Tuning a nanobody against Piso0_001636, one design at a time

The target was the Piso0_001636 protein of Pichia sorbitophila, or possibly one domain of it: MQESNRFSGKLSKEQVMQNLTDYNAWSSVEEHEACIQGKPTVILTGIPPKKLVGSDQEKQLEWVVPLDIARGELDVGEINCWFSEIERISGHRPGRITLGTQNDDSTIVYYFVHDGIVKPQRN

The starting binder was this nanobody: QVQLVESGGGLVQPGGSLRLSCAASRSISNAYVMGWYRQAPGKERESVASHEIGSPPYYADSVKGRFTISRDNAKNTVYLQMNSLKPEDTAVYYCTTFLRGSSGASWGQGTQVTVSS

Co-folded model of the target and the binder:
């Protein structure tokens, strides 16, 4: 599937948007034009119907980066660019973003990425 | 499209206080983000305080404990309470909002704050 039916980043965002809206019942799912390291891309926003983790607030805005599973390894510089671009778009640098990755079987897997190069290990 | 108008800036002595107001031309009850930025002469514009729906307010390290962002939905107004002002707080302060359905944050024209030594 992935090799013969691989879609562009725009097509991946369409499948992630559909998954969030139709299968996960997120509200207010919107796309925003962005530019990461000189490359045009799309970043999504939406509001989950329930808290994603227990410490979240109700109706928390979530930023979702749609990714094709076939892309290469992510580095710290690119991750920081996503946070900086979100700040440019919204006026606020979020504490985390969500990666929406499309697998070979068209399922979408979601991962959190928290802001920061190194997380404190104080406990 | 929303119009933002800042007010409340002025000249103040070190240690003094000011409250900035940001009046919006339409409802901000559905704003995803409300925020304040500042730009001092010869410096890059920097975030001072912001509030994203469902998250705690953010404050820059240089203003934590001295500045407080708040809002009054009935008046369509965002506030920045600035206490214990220092000369390094001298800047033009800008209000921002990121409304649902917009292509990006809207910005006000700014209000000058001058903290004289």

The target site combined strand residues (Glu30, His32, Thr45, Trp63), helical residues (Glu87, Ile89, Ser90) and loop residues including Ser28, Ile47, Lys59, Gln60, Leu61, Gly91 and His92. Numbering runs sequentially along each chain and follows no antibody scheme. All structures and binding effects described here were predicted by computer, not measured in a laboratory.

At the start, the binder's CDR1 rested Tyr32 on target Leu61, and Val33 on Ser90 and His92. In CDR2, Ser50 hydrogen-bonded to target His92, Glu52 to Trp63, and the Ile53 backbone to that of Leu61. CDR3 set Phe98 against target His32, Trp63, Ile89 and Ser90, while the backbones of Gly101 and Ala105 bonded to Glu30 and Ile89, respectively. Framework Tyr37 hydrogen-bonded to target Glu87 and the Gly91 backbone. Each design was made from, and compared with, the best so far, called the incumbent.

The first design combined F98E and R100L in CDR3 and was predicted to destabilize the complex severely. No reliable binding pose emerged. Binder Phe98 had lain against target His32, Trp63, Ile89 and Ser90, whereas Arg100 only grazed Ser28 and Glu30. Putting a carboxylate in that largely nonpolar patch was the likelier cause, though the replacements were not separated.

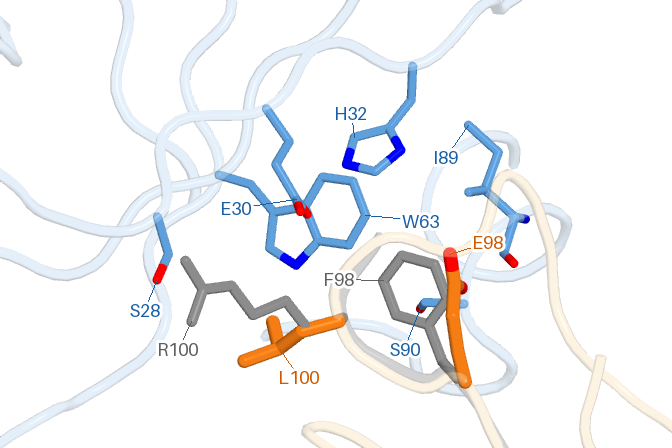
R100L and F98E laid onto the earlier pose near target Glu30, His32, Trp63 and Ile89, with old side chains gray, new ones orange and target residues blue. Only one of the repeated predictions is pictured each time, with dashes for its possible hydrogen bonds; the text goes by what most predictions agree on, which may be fewer bonds.

With Y32R in CDR1 and I53L in CDR2, predicted affinity was far lower. The contacts that binder Tyr32 and Ile53 had made with target Leu61 gave way to no dependable arrangement. A charged, flexible arginine may have been a poor substitute for a ring lying on leucine.

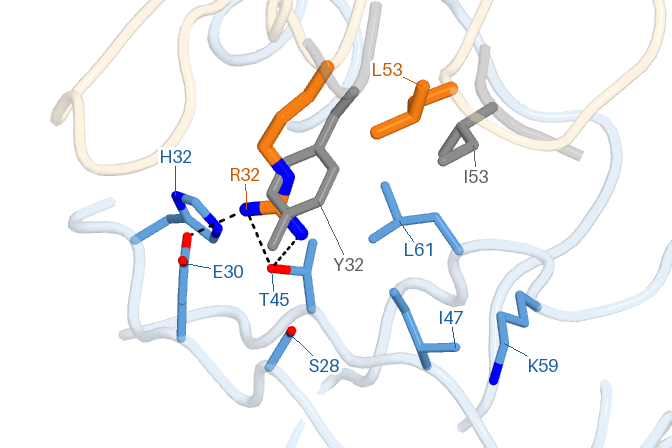
Y32R and I53L with target Glu30, Thr45, Ile47 and Leu61.

E52Q, alone in CDR2, was predicted to stabilize the complex. Like the glutamate, binder Gln52 packed against target Leu61 and His92 and hydrogen-bonded to Trp63, but it added a bond to the Leu61 backbone. An amide can donate hydrogen bonds as well as accept them, and it avoids burying a charge, either of which could explain the gain. This design became the incumbent.

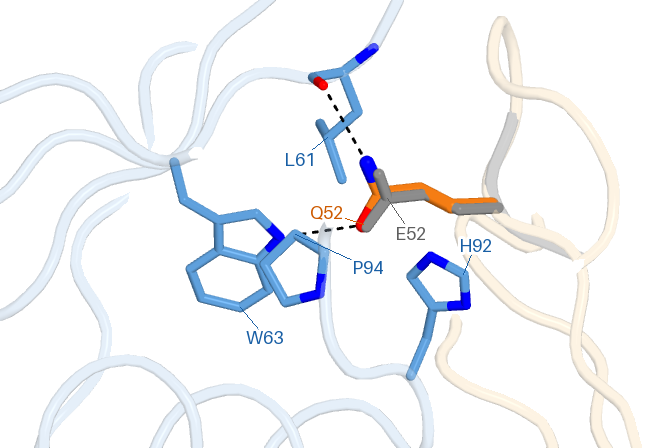
E52Q among target Leu61, Trp63, His92 and Pro94.

The CDR1 replacement N30D left predicted affinity essentially unchanged. Neither asparagine nor aspartate kept any lasting contact with the target, so the new charge probably faced solvent. The incumbent stayed.

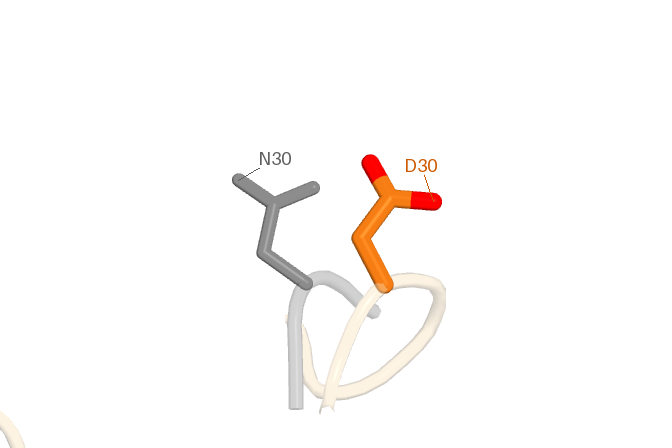
N30D, with no target residue close enough to be drawn.

Pairing Y32E in CDR1 with S102L in CDR3 was predicted to destabilize the complex greatly, and the binder could not be placed with confidence. Its Ser102 had only brushed target His32. The stronger suspect was position 32, where a charge again displaced the ring on target Leu61, this time a negative one near target Glu30.

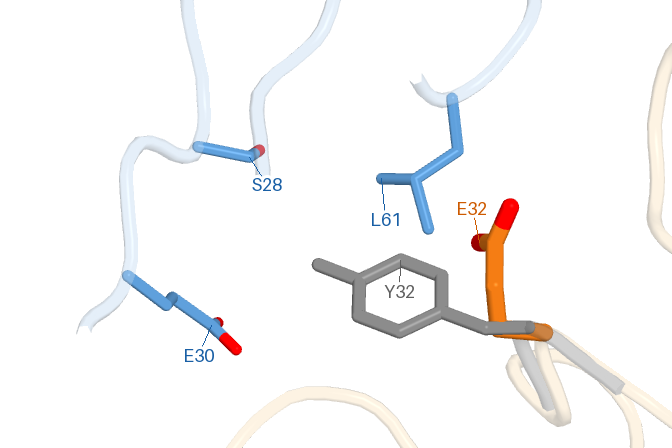
Y32E beside target Ser28, Glu30 and Leu61.

Predicted affinity was higher for Y32W together with I53L. Where tyrosine had packed only on target Leu61, binder Trp32 also covered Ser28, Glu30, Thr45, Gly46 and Ile47, and hydrogen-bonded to Glu30. Binder Leu53 preserved the backbone bond to Leu61, although Gln52 lost its own bond to that backbone. The broad indole ring probably supplied the gain, but it was not tested alone. The result also suggested that arginine had been the main trouble in the earlier pairing with I53L. Both replacements entered the incumbent.

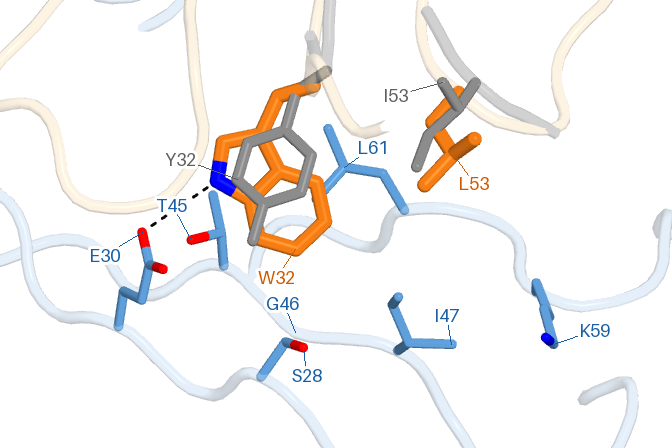
Y32W and I53L with target Ser28, Glu30, Thr45, Gly46, Ile47 and Leu61.

A design carrying G54E in CDR2 and A105L in CDR3 had much lower predicted affinity. Binder Glu54, like the glycine, only skimmed the target loop from Gln57 to Gln60. Leu105 kept its backbone bond to target Ile89 and extended its packing from Ser90 to Gly91. However, binder Tyr37 lost its bond to the Gly91 backbone, and Leu53 lost its bond to Leu61. The added bulk may have shifted the binder off these anchors.

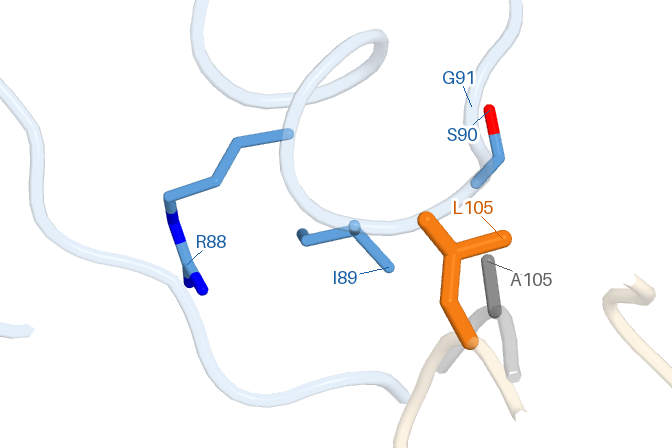
A105L against target Arg88, Ile89, Ser90 and Gly91.

V33P in CDR1 and Y58F in CDR2 were together predicted to destabilize the complex sharply, leaving no credible pose. Binder Val33 had packed on target Ser90 and His92, while Tyr58 hardly reached His92. Proline lacks a backbone NH and restricts the chain, so it may have distorted the segment holding Trp32, though the lost tyrosine hydroxyl could also have mattered.

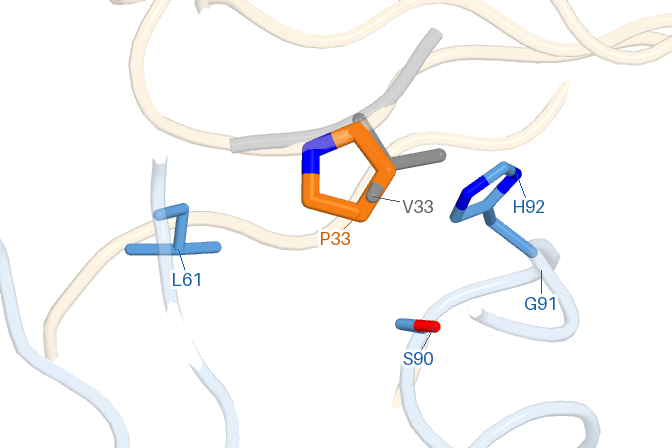
V33P near target Leu61, Ser90, Gly91 and His92.

For S50T in CDR2 with G104V in CDR3, predicted affinity was lower. Binder Thr50 reproduced the serine's hydrogen bond and packing with target His92, and Val104 pressed on Ile89, which glycine had scarcely touched. Elsewhere, binder Trp32 slipped off target Thr45 and Gly46. A local gain in packing thus appeared to come at a distant cost.

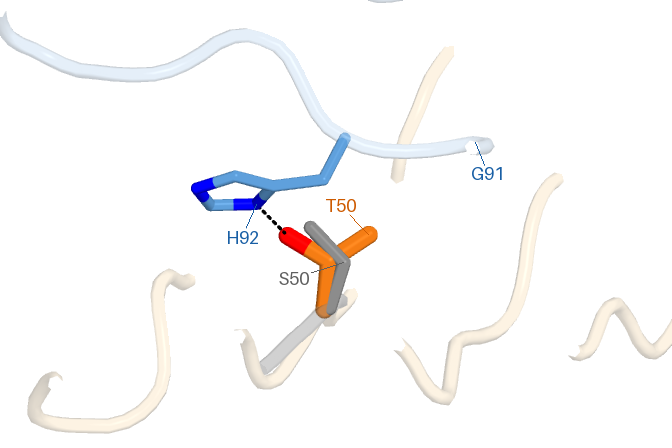
S50T beside target Gly91 and His92.

Replacing a glycine in each of those loops, with G54A and G104L, also lowered predicted affinity. Binder Ala54 now packed on target Gln60, and Leu104 on Arg88 and Ile89, where the glycines had made only glancing contact. Trp32 again lost target Gly46. Glycine permits backbone shapes that other residues resist, which may have been worth more than the added packing.

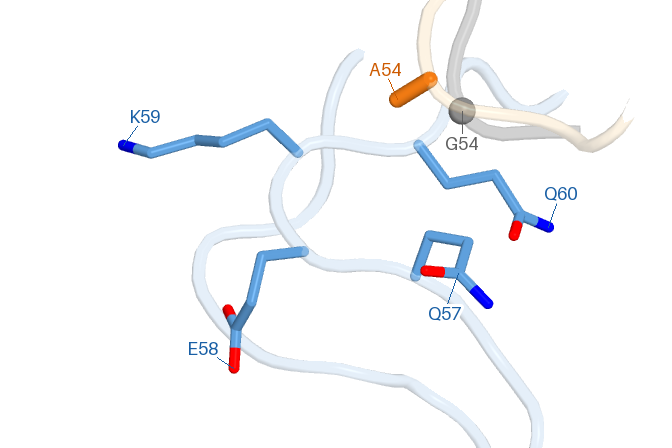
G54A along target Gln57, Glu58, Lys59 and Gln60.

S55I in CDR2 plus F98L in CDR3 was predicted to destabilize the complex strongly. Binder Ile55 turned a faint contact with target Gln60 into packing. Leu98 still met target His32, Trp63 and Ser90 but no longer Ile89, and binder Val33 came off His92. A new bond from binder Trp32 to target Thr45 and packing of Tyr58 on His92 did not compensate. Leucine may have been too small to span the patch that phenylalanine covered.

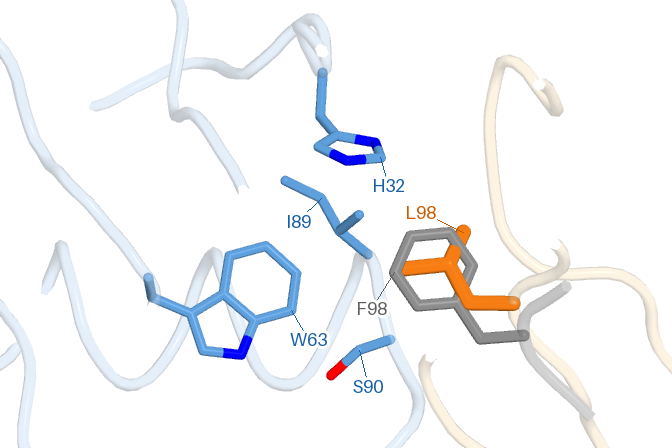
F98L among target His32, Trp63, Ile89 and Ser90.

Predicted affinity fell steeply with W32F in CDR1 and S55L in CDR2. Binder Phe32 kept only the packing on target Glu30 and Leu61, and had no ring NH for hydrogen bonding. Leu55 settled against target Gln60, and Tyr58 against His92. Binder Gln52 regained the Leu61 backbone but lost its bond to Trp63, while Val33 left Ser90. The smaller ring was a plausible cause, although this design and the previous one shared a hydrophobic replacement of Ser55.

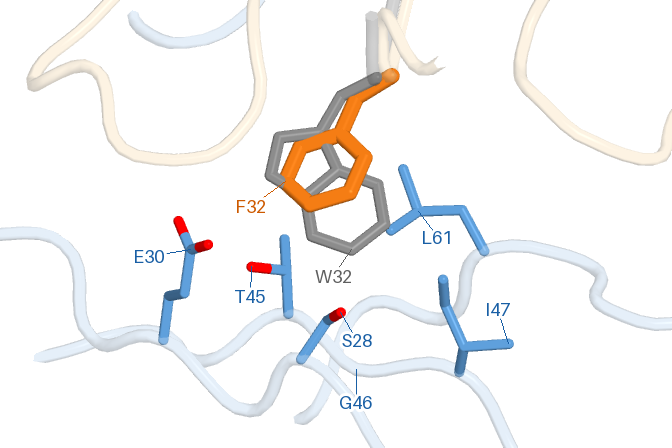
W32F with target Ser28, Glu30, Thr45, Gly46, Ile47 and Leu61.

On its own, R100Y in CDR3 was predicted to destabilize the complex. In the incumbent, binder Arg100 hydrogen-bonded to target Ser28. Tyrosine instead packed on Ser28 and Glu30, and binder Trp32 lost both its bond to Glu30 and its packing there. The two rings seemed to compete for the same surface.

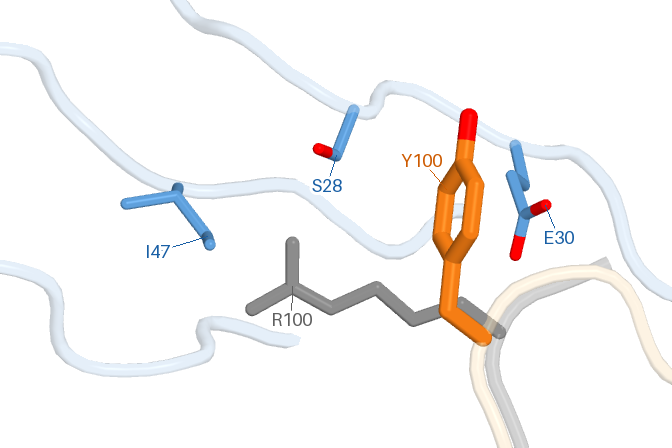
R100Y near target Ser28, Glu30 and Ile47.

The CDR3 pair F98S and A105M gave far lower predicted affinity and no trustworthy pose. Serine could hardly fill the space binder Phe98 had occupied between target His32, Trp63, Ile89 and Ser90. Methionine, meanwhile, added bulk where Ala105 had sat close against Ile89 and Ser90. Either might have been enough.

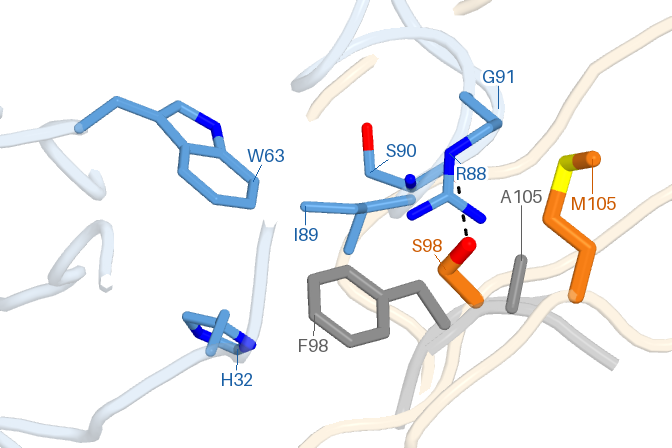
F98S and A105M with target His32, Trp63, Ile89, Ser90 and Gly91.

W32L in CDR1 with Q52L in CDR2 was predicted to destabilize the complex greatly. Binder Leu32 only brushed the surface that tryptophan had covered, and Leu52 kept target His92 but lost Leu61 and the bond to Trp63. The backbone bonds from binder Leu53 to target Leu61 and from Gly101 to Glu30 also disappeared. Binder Ser55, Pro56 and Tyr58 found new contacts with target Leu61, Gln57 and His92, respectively, suggesting that CDR2 had settled differently. Hydrophobicity apparently could not replace shape and hydrogen bonding.

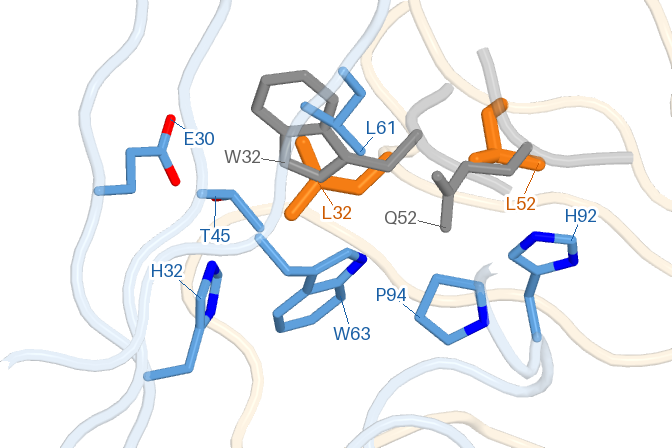
W32L and Q52L with target Glu30, Thr45, Leu61, Trp63 and His92.

R100P and S102M, both in CDR3, raised predicted affinity. Binder Pro100 gave up arginine's bond to target Ser28 and only grazed Glu30, while Met102 lightly touched Glu30 as well as the His32 that serine had brushed. Binder Gln52 recovered its bond to the Leu61 backbone, and Leu53 packed on Lys59. Trp32 lost Ser28, Gly46 and its bond to Glu30, but still packed on Glu30, as it had not beside Tyr100. The contacts did not clearly explain the gain; proline may have stiffened the loop in a useful shape. Both replacements joined the incumbent.

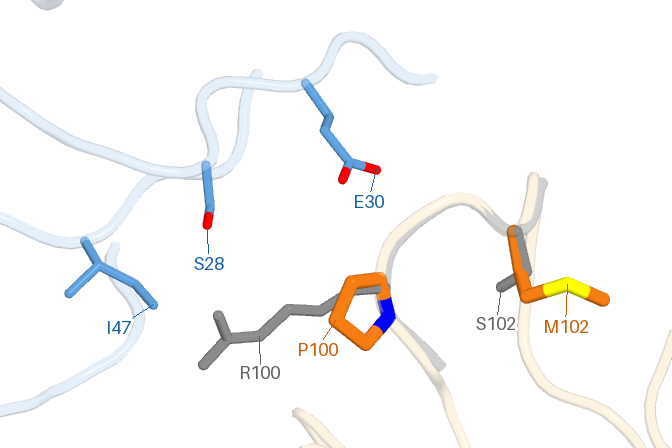
R100P and S102M near target Ser28, Glu30 and Ile47.

With H51S in CDR2, predicted affinity was about the same. Either side chain barely reached target His92, and new packing of binder Leu53 on Ile47 brought no evident benefit. The incumbent kept His51.

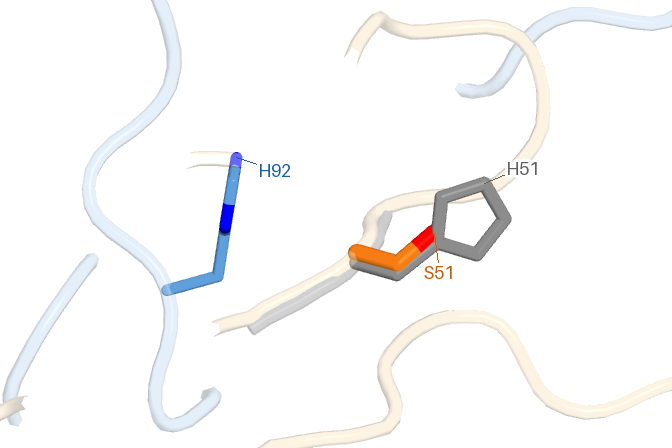
H51S beside target His92.

Combining S50K and G54Q in CDR2 was predicted to destabilize the complex severely, with no convincing pose. A long, charged lysine probably could not fit where binder Ser50 had bonded to and packed on target His92. The design also removed Gly54, which had lain lightly along target Gln57, Lys59 and Gln60, so the cause remained uncertain.

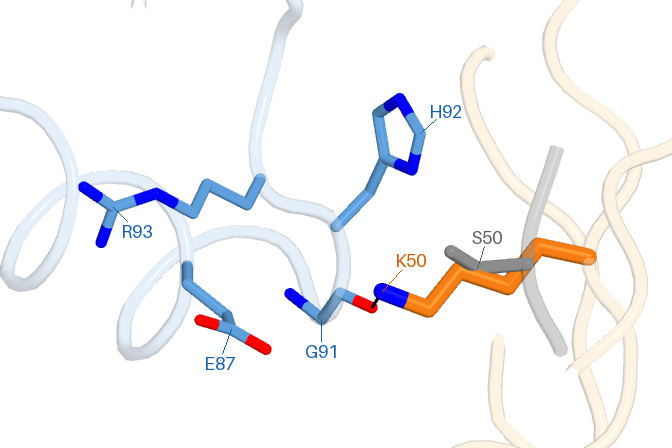
S50K near target Glu87, Gly91, His92 and Arg93.

The best design overall carried Y32W, E52Q, I53L, R100P and S102M. It had a confidently modelled interface and far higher predicted affinity than the starting nanobody.

Its sequence was: QVQLVESGGGLVQPGGSLRLSCAASRSISNAWVMGWYRQAPGKERESVASHQLGSPPYYADSVKGRFTISRDNAKNTVYLQMNSLKPEDTAVYYCTTFLPGMSGASWGQGTQVTVSS

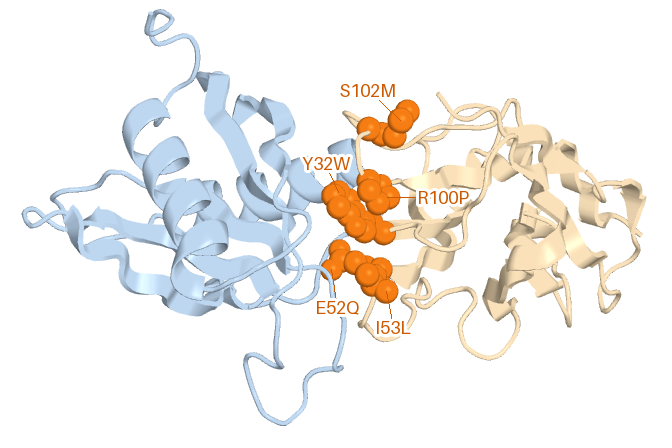
The whole final complex, with the target pale blue, the binder pale orange and the side chains that differ from the start as orange spheres.

For this target, the predictions favored an interface carried by large aromatic side chains and a neutral amide. Binder position 32 did best as tryptophan, spread over target Glu30, Thr45 and Leu61, and position 98 as phenylalanine, spanning His32, Trp63, Ile89 and Ser90. Position 52 suited glutamine, which bonded to both Trp63 and the Leu61 backbone. Around these, the predictions favored keeping binder Val33 and a small Ser50 against target His92, Tyr37 on Glu87 and Gly91, and the backbone bonds of Leu53, Gly101 and Ala105. Proline at 100 and methionine at 102 were favored as a pair, while positions 30 and 51 tolerated the replacements tried.

The predictions argued against charged or smaller side chains at binder positions 32 and 98, leucine at 52, proline at 33 and tyrosine at 100. They also disfavored added bulk at 50, 55 and 105 and loss of the glycines at 54 and 104. Of these warnings, only the one about tyrosine at 100 came from a lone replacement, so the others are less certain. Extra packing at the rim repeatedly accompanied lower predicted affinity when established contacts were lost elsewhere.